User: Here are the two sequences to work from.
Target, dCTP deaminase from Catalimonadaceae: MILSGKSIEAKLGKDIIIEPFRKEQLNPNSYNLRLHEDLLIYDKQVLDMKTENTAQKITIPEEGLLLEKDKLYLGRTLEFTETHNYVPMLEGRSSIGRLGLFVHITAGFGDVGFSGFWTLEMFCVQPIRIYAGVEICQIFYHSIEGVYEAYHSKKYQHNKGIQPSMLYKDFEK
Starting binder, a 70-residue minibinder: VEFDYAEFYRAVREIDPGARVVLYANEDGNDDNLTMYYYDEDGEEVTDGEAPRAAQAVFERVEAERRAAQ

The predicted pose of the binder on its target:
């Protein structure tokens, strides 16, 4: 079952943390999350799974940032989230997608107990000007049935920034 | 330097495992101007007592640490 917006609000501060919280970002069955001003762009055009791919930070200026088409931008949510007893899920917004800006969230199916900011993979099919603070995606919550273990990877827990791919570490084992 | 939400909630739960605390942003919805609210089990705001004062002290500590790191 999915929590309604009223249920999300009623569970704030204990099982569901969304900080900072703004009531106007609630939907009937989700909460809109905003885009933080920082983005990362990988330094090289050709990425390699087996090596660390370095990235440069850019900050979205007040007048907006013109994104180039067919280029990967890593962003993050402005809001910190933490979830207990529910499965947190991220989903895009149709209003954003209809501008040709696609937000692919690789870990959109979250773990119970995750604590931190969400990294967003973004690309556009034609140039678009974006702004920090835009409600870029939404979070919603599934109930979970049965006995479960709330496990968290130490490398992602309490993440304070945009986390580039760490896949190269799987090849170093 | 951003407000350390993870440390705030970790510390609050250490002293009050059942705490229900929400941080609200004013104006722009950023961490520049956070206000802490403490709620009881019935969802009513509690402004007085040991529990909300302890949570407030954690909030002020984390905020002070953020400002010192700037």
């Amino acid at each position: 079952m999915i929590l309604s917006g009223k249920s999300i609000e009623a569970k704030l501060g204990k099982d569901i943390i969304i900080e900072p919280f703004r009531k106007e970002q609630l939907n009937p069955n989700s909460y809109n999350l905003r885009l933080h001003e920082d983005l990362l762009i990988y330094d090289k055009q050709v990425l390699d799974m087996k090596t660390e791919n370095t990235a440069q930070k850019i900050t979205i200026p007040e007048e907006g940032l013109l994104l180039e088409k067919d280029k990967l931008y890593l962003g993050r949510t402005l809001e910190f989230t933490e979830t207990h007893n529910y499965v947190p899920m991220l989903e895009g917004r149709s209003s954003i997608g209809r501008l040709g800006l696609f937000v692919h969230i690789t870990a959109g199916f979250g773990d119970v107990g995750f604590s931190g900011f969400w990294t967003l993979e973004m690309f556009c099919v034609q140039p678009i000007r974006i702004y920090a603070g835009v409600e870029i995606c939404q979070i919603f919550y599934h109930s979970i049935e049965g006995v479960y273990e709330a496990y968290h990877s130490k490398k992602y827990q309490h993440n304070k920034g945009i986390q580039p791919s760490m896949l190269y570490k799987d090849f170093e084992k | 330097v951003e407000f350390d939400y993870a440390e705030f909630y970790r510390a609050v739960r250490e002293i009050d495992p059942g705490a229900r605390v929400v941080l609200y942003a004013n104006e722009d919805g950023n961490d520049d101007n956070l206000t802490m609210y403490y709620y009881d089990e019935d969802g009513e705001e509690v402004t007085d007592g040991e529990a909300p004062r302890a949570a407030q002290a954690v909030f002020e500590r984390v905020e002070a640490e953020r400002r010192a790191a700037q």
Where does the binder sit on the target?

Advisor: On a patch of the enzyme built from strands and loops. The target's strands supply Ile17, Glu19, Arg34, Arg76, Phe80 and Glu82, and its loops supply Leu12 to Lys14 and Pro20 to Arg22, among others. The patch mixes greasy surface with charges of both signs.

The binder meets it with three segments. In its N-terminal loop, Glu2 pairs with the target's Arg76 and Asp4 with Lys160. On its first helix, Tyr5, Ala6, Tyr9 and Arg13 face the target. Its first strand, residues 20 to 25, runs along the target's residues 10 to 21. All of this is computed: the structures are models, and every shift in binding is a prediction, not a measurement.

User: Start with Glu2Lys + Tyr9Glu + Arg20Leu. What is the expected affinity change for that variant?

Advisor: A decrease, so the starting design remains the baseline. There, Glu2 bonds with the target's His36 and Arg76, Tyr9 lies on Ile17 and Glu19 and hydrogen-bonds to Glu19, and the Arg20 side chain hydrogen-bonds to the backbone of Ala10 and Leu12. The variant's modelled pose is too uncertain to read contacts from. A likely factor is charge: Lys2 would face Arg76, and Glu9 would face Glu19. The three changes can't be separated.

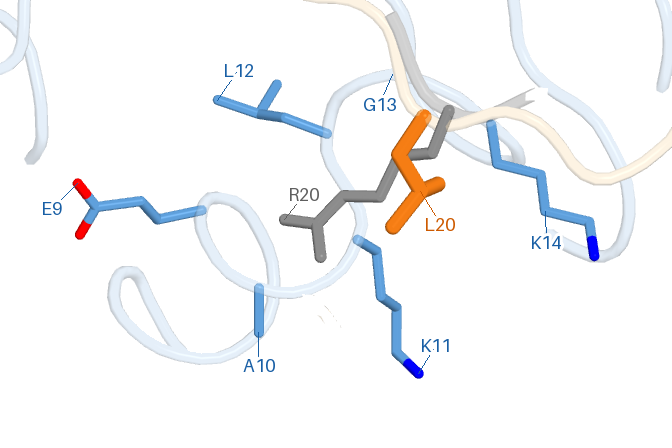
Arg20Leu laid onto the earlier design's pose, with the old side chain gray, the new one orange and the target's Glu9 to Lys14 blue. In every panel, a dashed line is a polar contact in that particular model; the description keeps to bonds found in a majority of the models.

User: Does Tyr9Phe render the binder less effective at binding the target?

Advisor: Yes, less effective, by prediction; the baseline stays. This change on the first helix removes only the hydroxyl of Tyr9. The baseline ring touches the target's Ile17 and Glu19 and also hydrogen-bonds to Glu19. Phe keeps the ring but can't make that bond, which probably accounts for the loss. The model gives no dependable pose to confirm it.

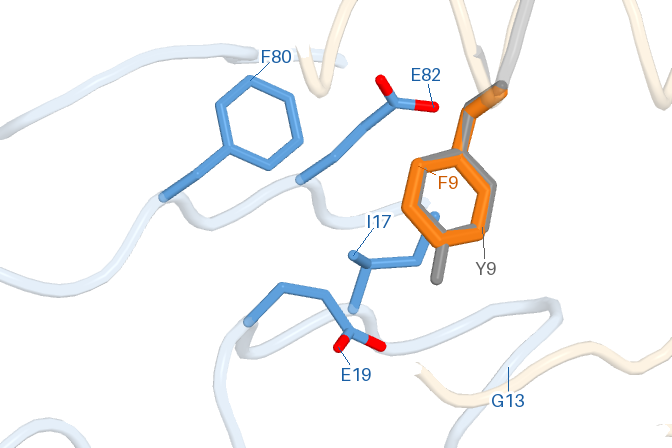
Tyr9Phe beside the target's Gly13, Ile17, Glu19, Phe80 and Glu82.

User: I'm deciding whether to order the Glu2Pro variant of this binder. Does it bind the target better or worse than the baseline?

Advisor: Worse; binding is predicted to drop, and Glu2 is kept. In the N-terminal loop, Glu2 forms a salt bridge with the target's Arg76 and a hydrogen bond with His36. Proline has neither charge nor a polar side chain, so both would be lost. That is the probable reason, though the variant's own pose is unreliable.

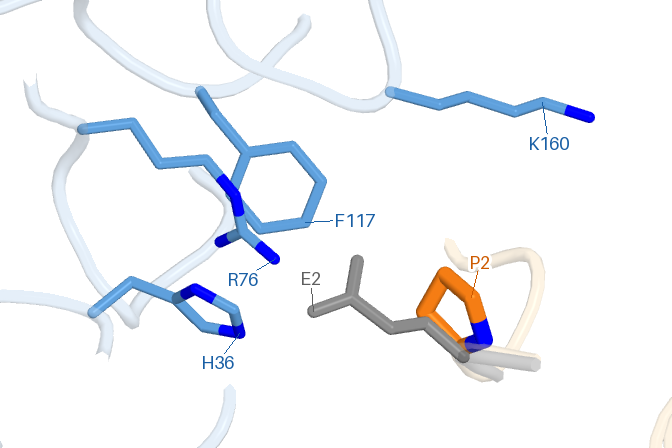
Glu2Pro beside the target's His36, Arg76, Phe117 and Lys160.

User: Rate Arg13Ile + Val21Ser + Ala25Asp as positive, negative or null for affinity.

Advisor: Negative, most likely, so none of the three is carried forward. In the baseline, helix residue Arg13 pairs with the target's Glu82 and hydrogen-bonds to His84 and the backbone of Lys14. Val21 joins Gly13 backbone to backbone, and Ala25 rests on Pro20. No trustworthy pose shows what replaces these contacts. Ile13 can't answer the charge of Glu82, which may be part of the cost, but the trial doesn't isolate it.

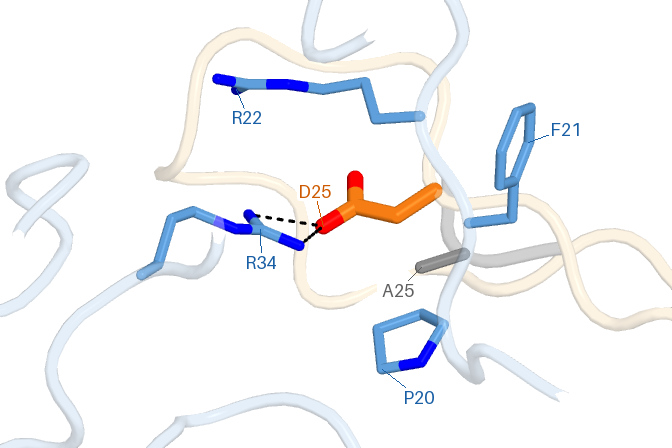
Ala25Asp beside the target's Pro20, Phe21, Arg22 and Arg34.

User: Which direction does binding move with Asp4Glu?

Advisor: Nowhere; it is predicted to stay flat, and the baseline keeps Asp4. Both side chains form a salt bridge with the target's Lys160 from the N-terminal loop. Glu is longer but carries the same charge, which likely explains the tie. Elsewhere, Asp31 gains contacts with Pro20 and Arg34, while Arg13 loses His84, Ala25 loses Pro20 and Gly29 loses its backbone bond to Arg34.

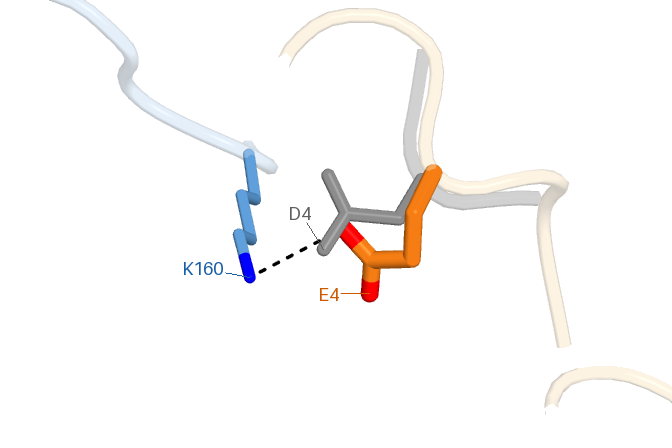
Asp4Glu beside the target's Lys160.

User: Does the binder bind the target better with Ala25Phe?

Advisor: No, worse, according to the prediction, and Ala25 stays. It lies at the end of the first strand, where its small side chain rests on the target's Pro20. Phe is far larger and may not fit in that space. The modelled pose is too unsure to show where the ring would go.

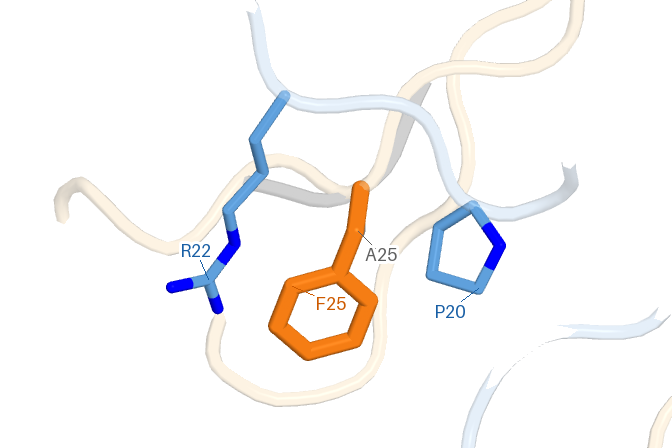
Ala25Phe beside the target's Pro20 and Arg22.

User: What is the expected affinity change for the Leu23Met variant?

Advisor: An increase, so Met23 joins the baseline. Both residues lie against the target's Glu19 and hydrogen-bond to it through their backbone. With Met23 a second backbone bond appears, to Phe21. Nearby, Tyr24 gains a hydrogen bond to Glu9, Ala25 a backbone bond to Phe21 and Gly29 one to Arg22, while Arg13 loses His84. Met's more flexible side chain may let the strand settle more closely along the target.

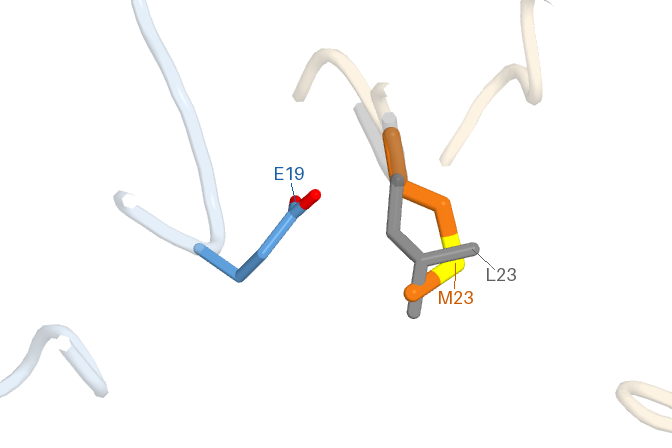
Leu23Met beside the target's Glu19.

User: On that new baseline, does Arg13Tyr + Asp31Trp render the binder less effective at binding the target?

Advisor: Yes, less effective, by prediction; both original residues stay. Arg13, on the helix, pairs with the target's Glu82 and hydrogen-bonds to the Lys14 backbone. Asp31, in the loop after the first strand, pairs with Arg34 and touches Pro20. Tyr and Trp carry no charge to replace either salt bridge, a probable cause. There is no reliable pose, and the two changes can't be told apart.

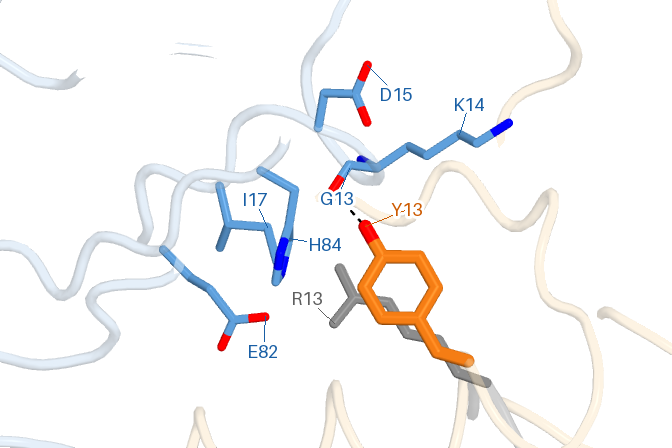
Arg13Tyr beside the target's Gly13, Lys14, Asp15, Ile17, Glu82 and His84.

User: I'm deciding whether to order the Tyr9Ile + Val46Asp variant. Does it bind better or worse than the baseline?

Advisor: Worse; binding is predicted to drop, and the baseline is unchanged. Tyr9 touches the target's Ile17 and Glu19 and hydrogen-bonds to Glu19, whereas Val46, in a loop, has no steady contact to lose. Ile can't form the bond to Glu19, so position 9 is the likelier source of the harm. With two changes and no dependable pose, that remains a guess.

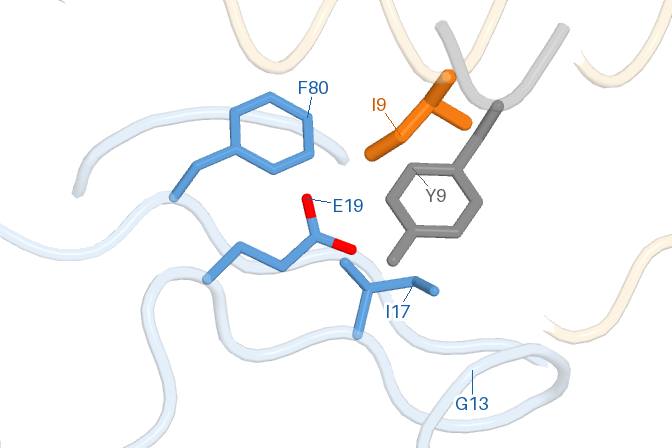
Tyr9Ile beside the target's Gly13, Ile17, Glu19 and Phe80.

User: Rate Arg13Ala + Glu27Ile + Asp31Asn as positive, negative or null for affinity.

Advisor: Negative, most likely, and all three are dropped. Arg13 and Asp31 hold salt bridges to the target's Glu82 and Arg34, while Glu27, in the loop, only grazes Glu24. Ala and Asn are both uncharged, so losing those pairings plausibly matters. The model offers no firm pose, and the share of each change is unknown.

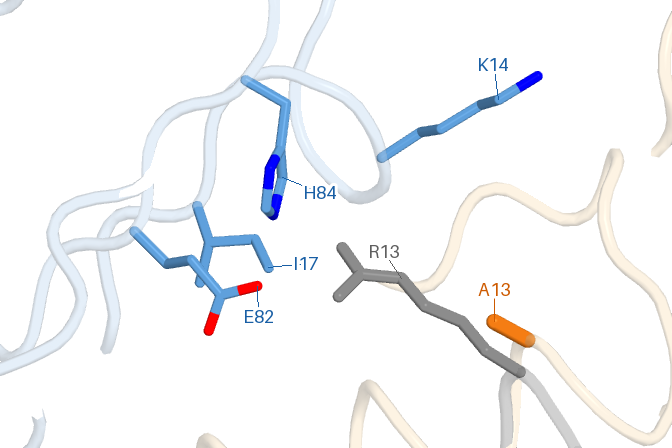
Arg13Ala beside the target's Lys14, Ile17, Glu82 and His84.

User: Which direction does binding move with Tyr9Ile on its own?

Advisor: Downward, by prediction, so Tyr9 stays. This time the pose can be read. Ile9 rests on the target's Ile17 and Phe80 but loses both the contact with Glu19 and the hydrogen bond to it. Glu2 also shifts from Phe117 toward His36, and Arg13 loses the Lys14 backbone. Ile9 still has greasy contacts, so the missing polar one is the likely reason for the drop.

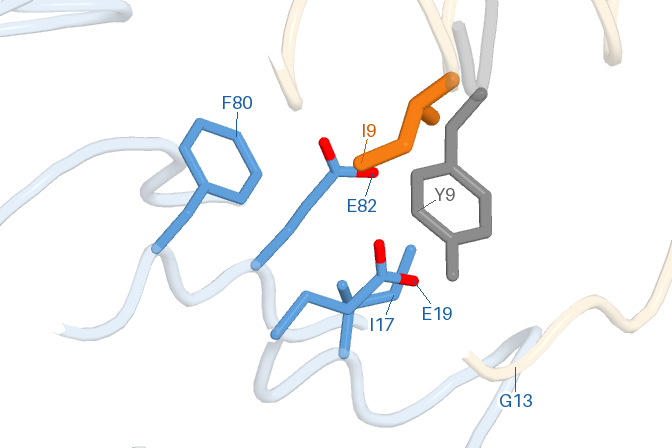
Tyr9Ile beside the target's Gly13, Ile17, Glu19, Phe80 and Glu82.

User: Does the binder bind the target better with Glu2Asp + Ala6Gln?

Advisor: No, about the same, as predicted, and the baseline keeps Glu2 and Ala6. Asp2 still pairs with the target's Arg76 and touches Phe117 but loses the hydrogen bond to His36. Gln6, on the helix, still lies on Phe80 and adds a hydrogen bond to the backbone of Ser115. Arg13 loses its bond to the Lys14 backbone. Gains and losses may cancel, though the pair can't show what each change does alone.

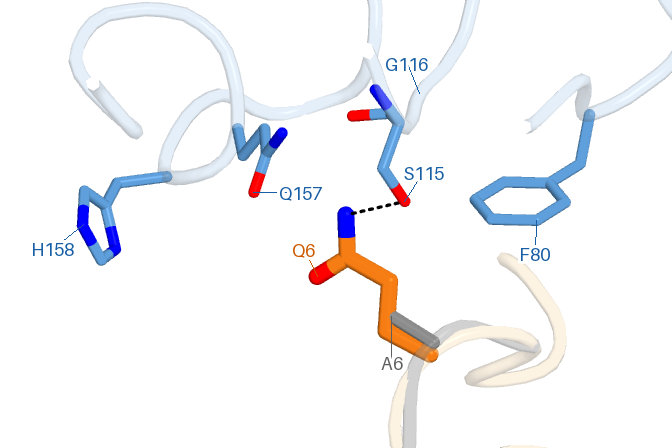
Ala6Gln beside the target's Phe80, Ser115, Gly116, Gln157 and His158.

User: What is the expected affinity change for the Val22Arg + Met23Val variant?

Advisor: None to speak of, so Val22 and Met23 remain. Arg22 still rests on the target's Leu12. Val23 keeps its backbone bond to Glu19 but loses the side-chain contact there and the backbone bond to Phe21. Tyr24 loses Glu9 and Phe21, Ala25 loses its backbone bond to Phe21, and Tyr9 gains Phe80. On contacts alone a loss would seem likelier, so they don't explain the tie.

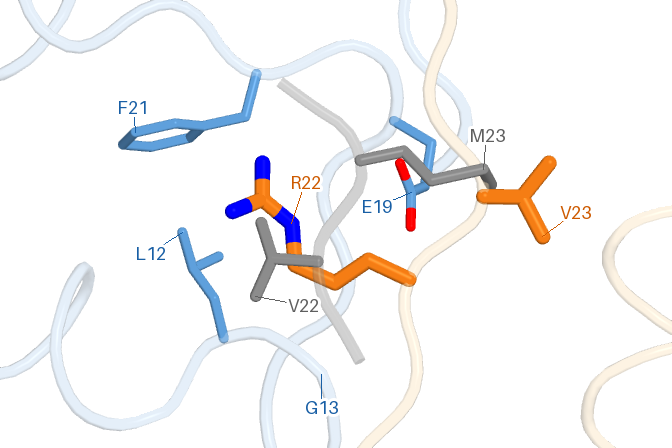
Val22Arg and Met23Val beside the target's Leu12, Gly13, Glu19 and Phe21.

User: Does Arg20Ala + Tyr24Phe render the binder less effective at binding the target?

Advisor: Yes, far less effective, by prediction; neither change is kept. Arg20, at the start of the first strand, reaches the target's Ala10 and Leu12 backbone and lies along Gly13 and Lys14. Tyr24 covers Phe21 and hydrogen-bonds to Glu9. Ala is too short and nonpolar to replace Arg20, which may explain much of the fall. No sound pose is available, and the pair leaves the blame unsettled.

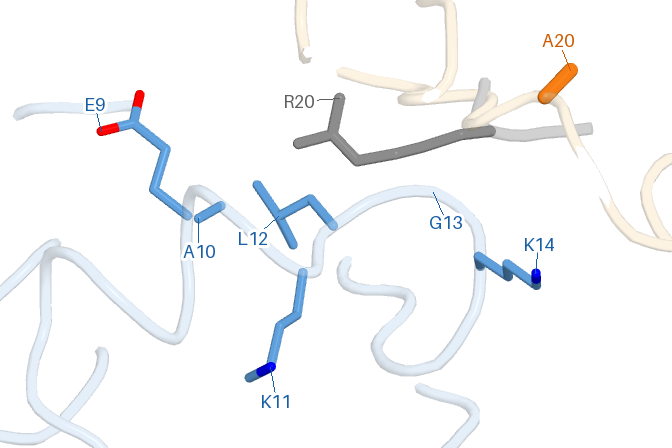
Arg20Ala laid onto the earlier design's pose, beside the target's Glu9 to Lys14.

User: I'm deciding whether to order the Glu27Phe + Gly29Met + Asp31Glu variant. Is it better or worse than the baseline?

Advisor: Worse; binding is predicted to drop, and this loop stays as it was. Glu27 makes only slight contact with the target's Glu24, Gly29 gives a backbone hydrogen bond to Arg22, and Asp31 pairs with Arg34 beside Pro20. Asp31Glu preserves the charge, so the added bulk of Phe, Met and Glu is a more natural suspect. The pose is too uncertain to say which matters.

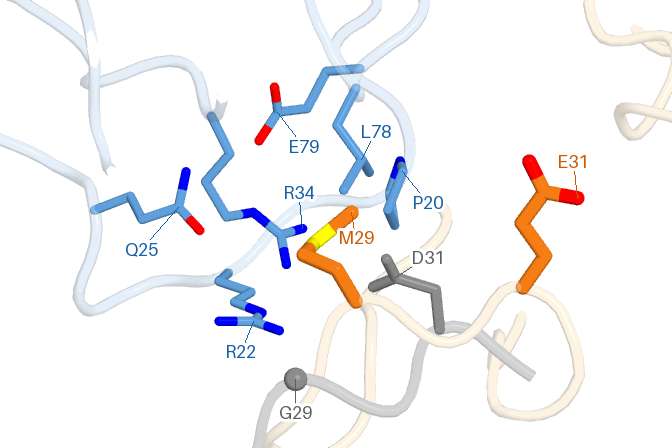
Gly29Met and Asp31Glu laid onto the earlier design's pose, beside the target's Pro20, Arg22, Gln25, Arg34, Leu78 and Glu79.

User: Rate Tyr9His + Val21Thr as positive, negative or null for affinity.

Advisor: Positive, most likely, and by a large margin; both changes enter the baseline. His9 still touches the target's Ile17 and hydrogen-bonds to Glu19. Thr21 only brushes Gly13 and Glu19, without Val21's backbone bond to Gly13. Tyr5 gains Phe117, Asp31 gains Leu78 and Leu34 gains Pro20, while Glu2 loses Phe117, Arg13 the Lys14 backbone and Tyr24 Glu9. Histidine can carry a positive charge, which would suit Glu19, but this pair alone doesn't show which change helps.

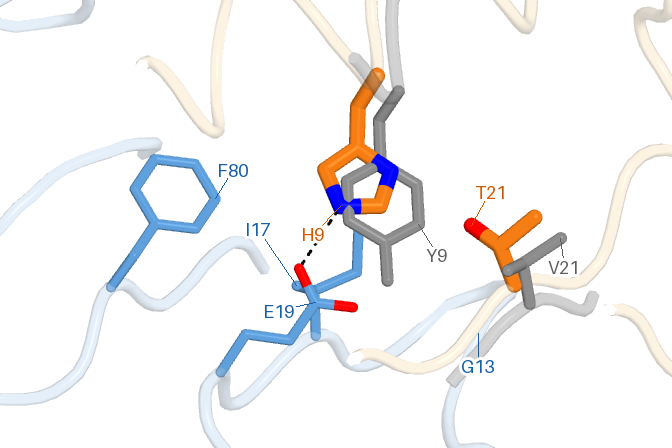
Tyr9His and Val21Thr beside the target's Gly13, Ile17, Glu19 and Phe80.

User: Which direction does binding move with Tyr24Phe + Asn26Asp + Tyr37Glu?

Advisor: Upward, by prediction, and all three join the baseline. Phe24 still lies on the target's Phe21. In this baseline Tyr24 no longer bonds to Glu9, so its hydroxyl had no target partner left to lose. Positions 26, in the loop, and 37, on the second strand, have no steady contact before or after, and Ala25 loses Pro20. The contacts therefore don't explain the gain, nor which change brings it.

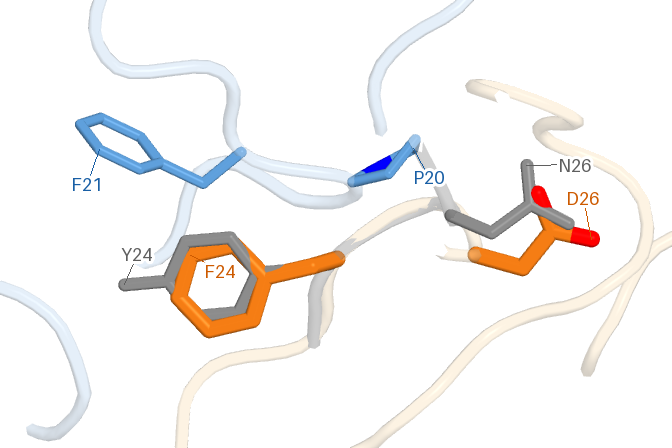
Tyr24Phe and Asn26Asp beside the target's Pro20 and Phe21.

User: Does the binder bind the target better with His9Tyr?

Advisor: No, far worse, by prediction, so His9 stays. Tyr9 keeps Ile17 and the hydrogen bond to Glu19, and even regains contact along Glu19. Ala6 loses Phe80 and Asp31 loses Pro20. The local contacts don't account for so large a fall; histidine's possible positive charge near Glu19 might. As a single change, it does tie a large predicted benefit to His9 in this background.

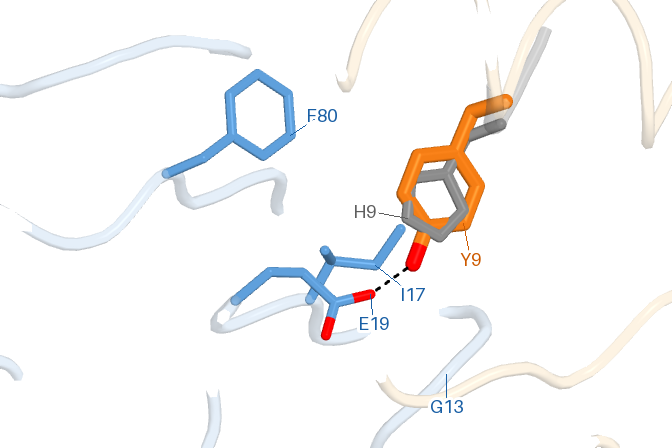
His9Tyr beside the target's Gly13, Ile17, Glu19 and Phe80.

User: Which design is the best overall, and how does it differ from the start?

Advisor: The baseline that keeps His9. It carries Leu23Met, Tyr9His, Val21Thr, Tyr24Phe, Asn26Asp and Tyr37Glu, and is predicted to bind far better than the start.
Best design: VEFDYAEFHRAVREIDPGARTVMFADEDGNDDNLTMEYYDEDGEEVTDGEAPRAAQAVFERVEAERRAAQ

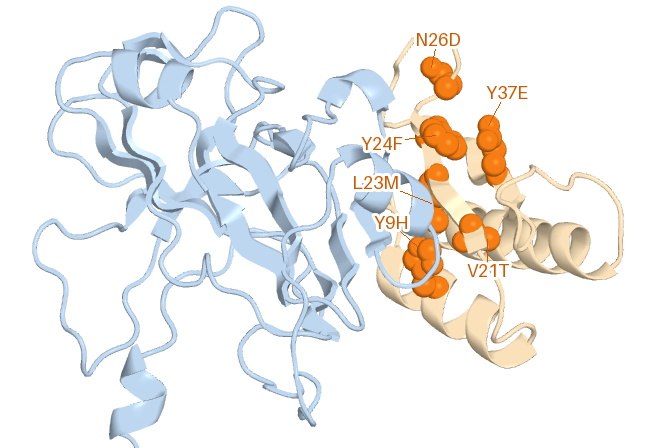
The whole final complex, target pale blue and binder pale orange, with the side chains that differ from the start as orange spheres.

User: So what does this target want from a binder?

Advisor: The predictions favor matching its charges and keeping the first strand close. At position 9, on the helix, they favor histidine, which touches Ile17 and bonds to Glu19. Tyr is weaker there, and Phe and Ile, each tested alone, are weaker than Tyr.

In the N-terminal loop, position 2 wants an acid facing Arg76: Pro alone hurts, while Asp is tolerated alongside Ala6Gln. Position 4 accepts Asp or Glu opposite Lys160.

Arg13 facing Glu82 and Arg20 reaching the backbone of Ala10 and Leu12 look worth keeping. Every replacement tried at either position lowers predicted binding, but always in company with other changes. The same doubt applies to Asp31, which pairs with Arg22 and Arg34 in the final model; even Glu appears in a losing combination.

On the strand, Met23 beats Leu by prediction, and an aromatic at 24 covers Phe21. Position 25 should stay small, since Phe alone hurts. Thr21 is part of the best design, but its own contribution is unproven.

What to avoid, then, is a purely greasy side chain at 9, proline at 2 and bulk at 25. Removing the charges at 13, 20 or 31 also looks risky, though less certainly so.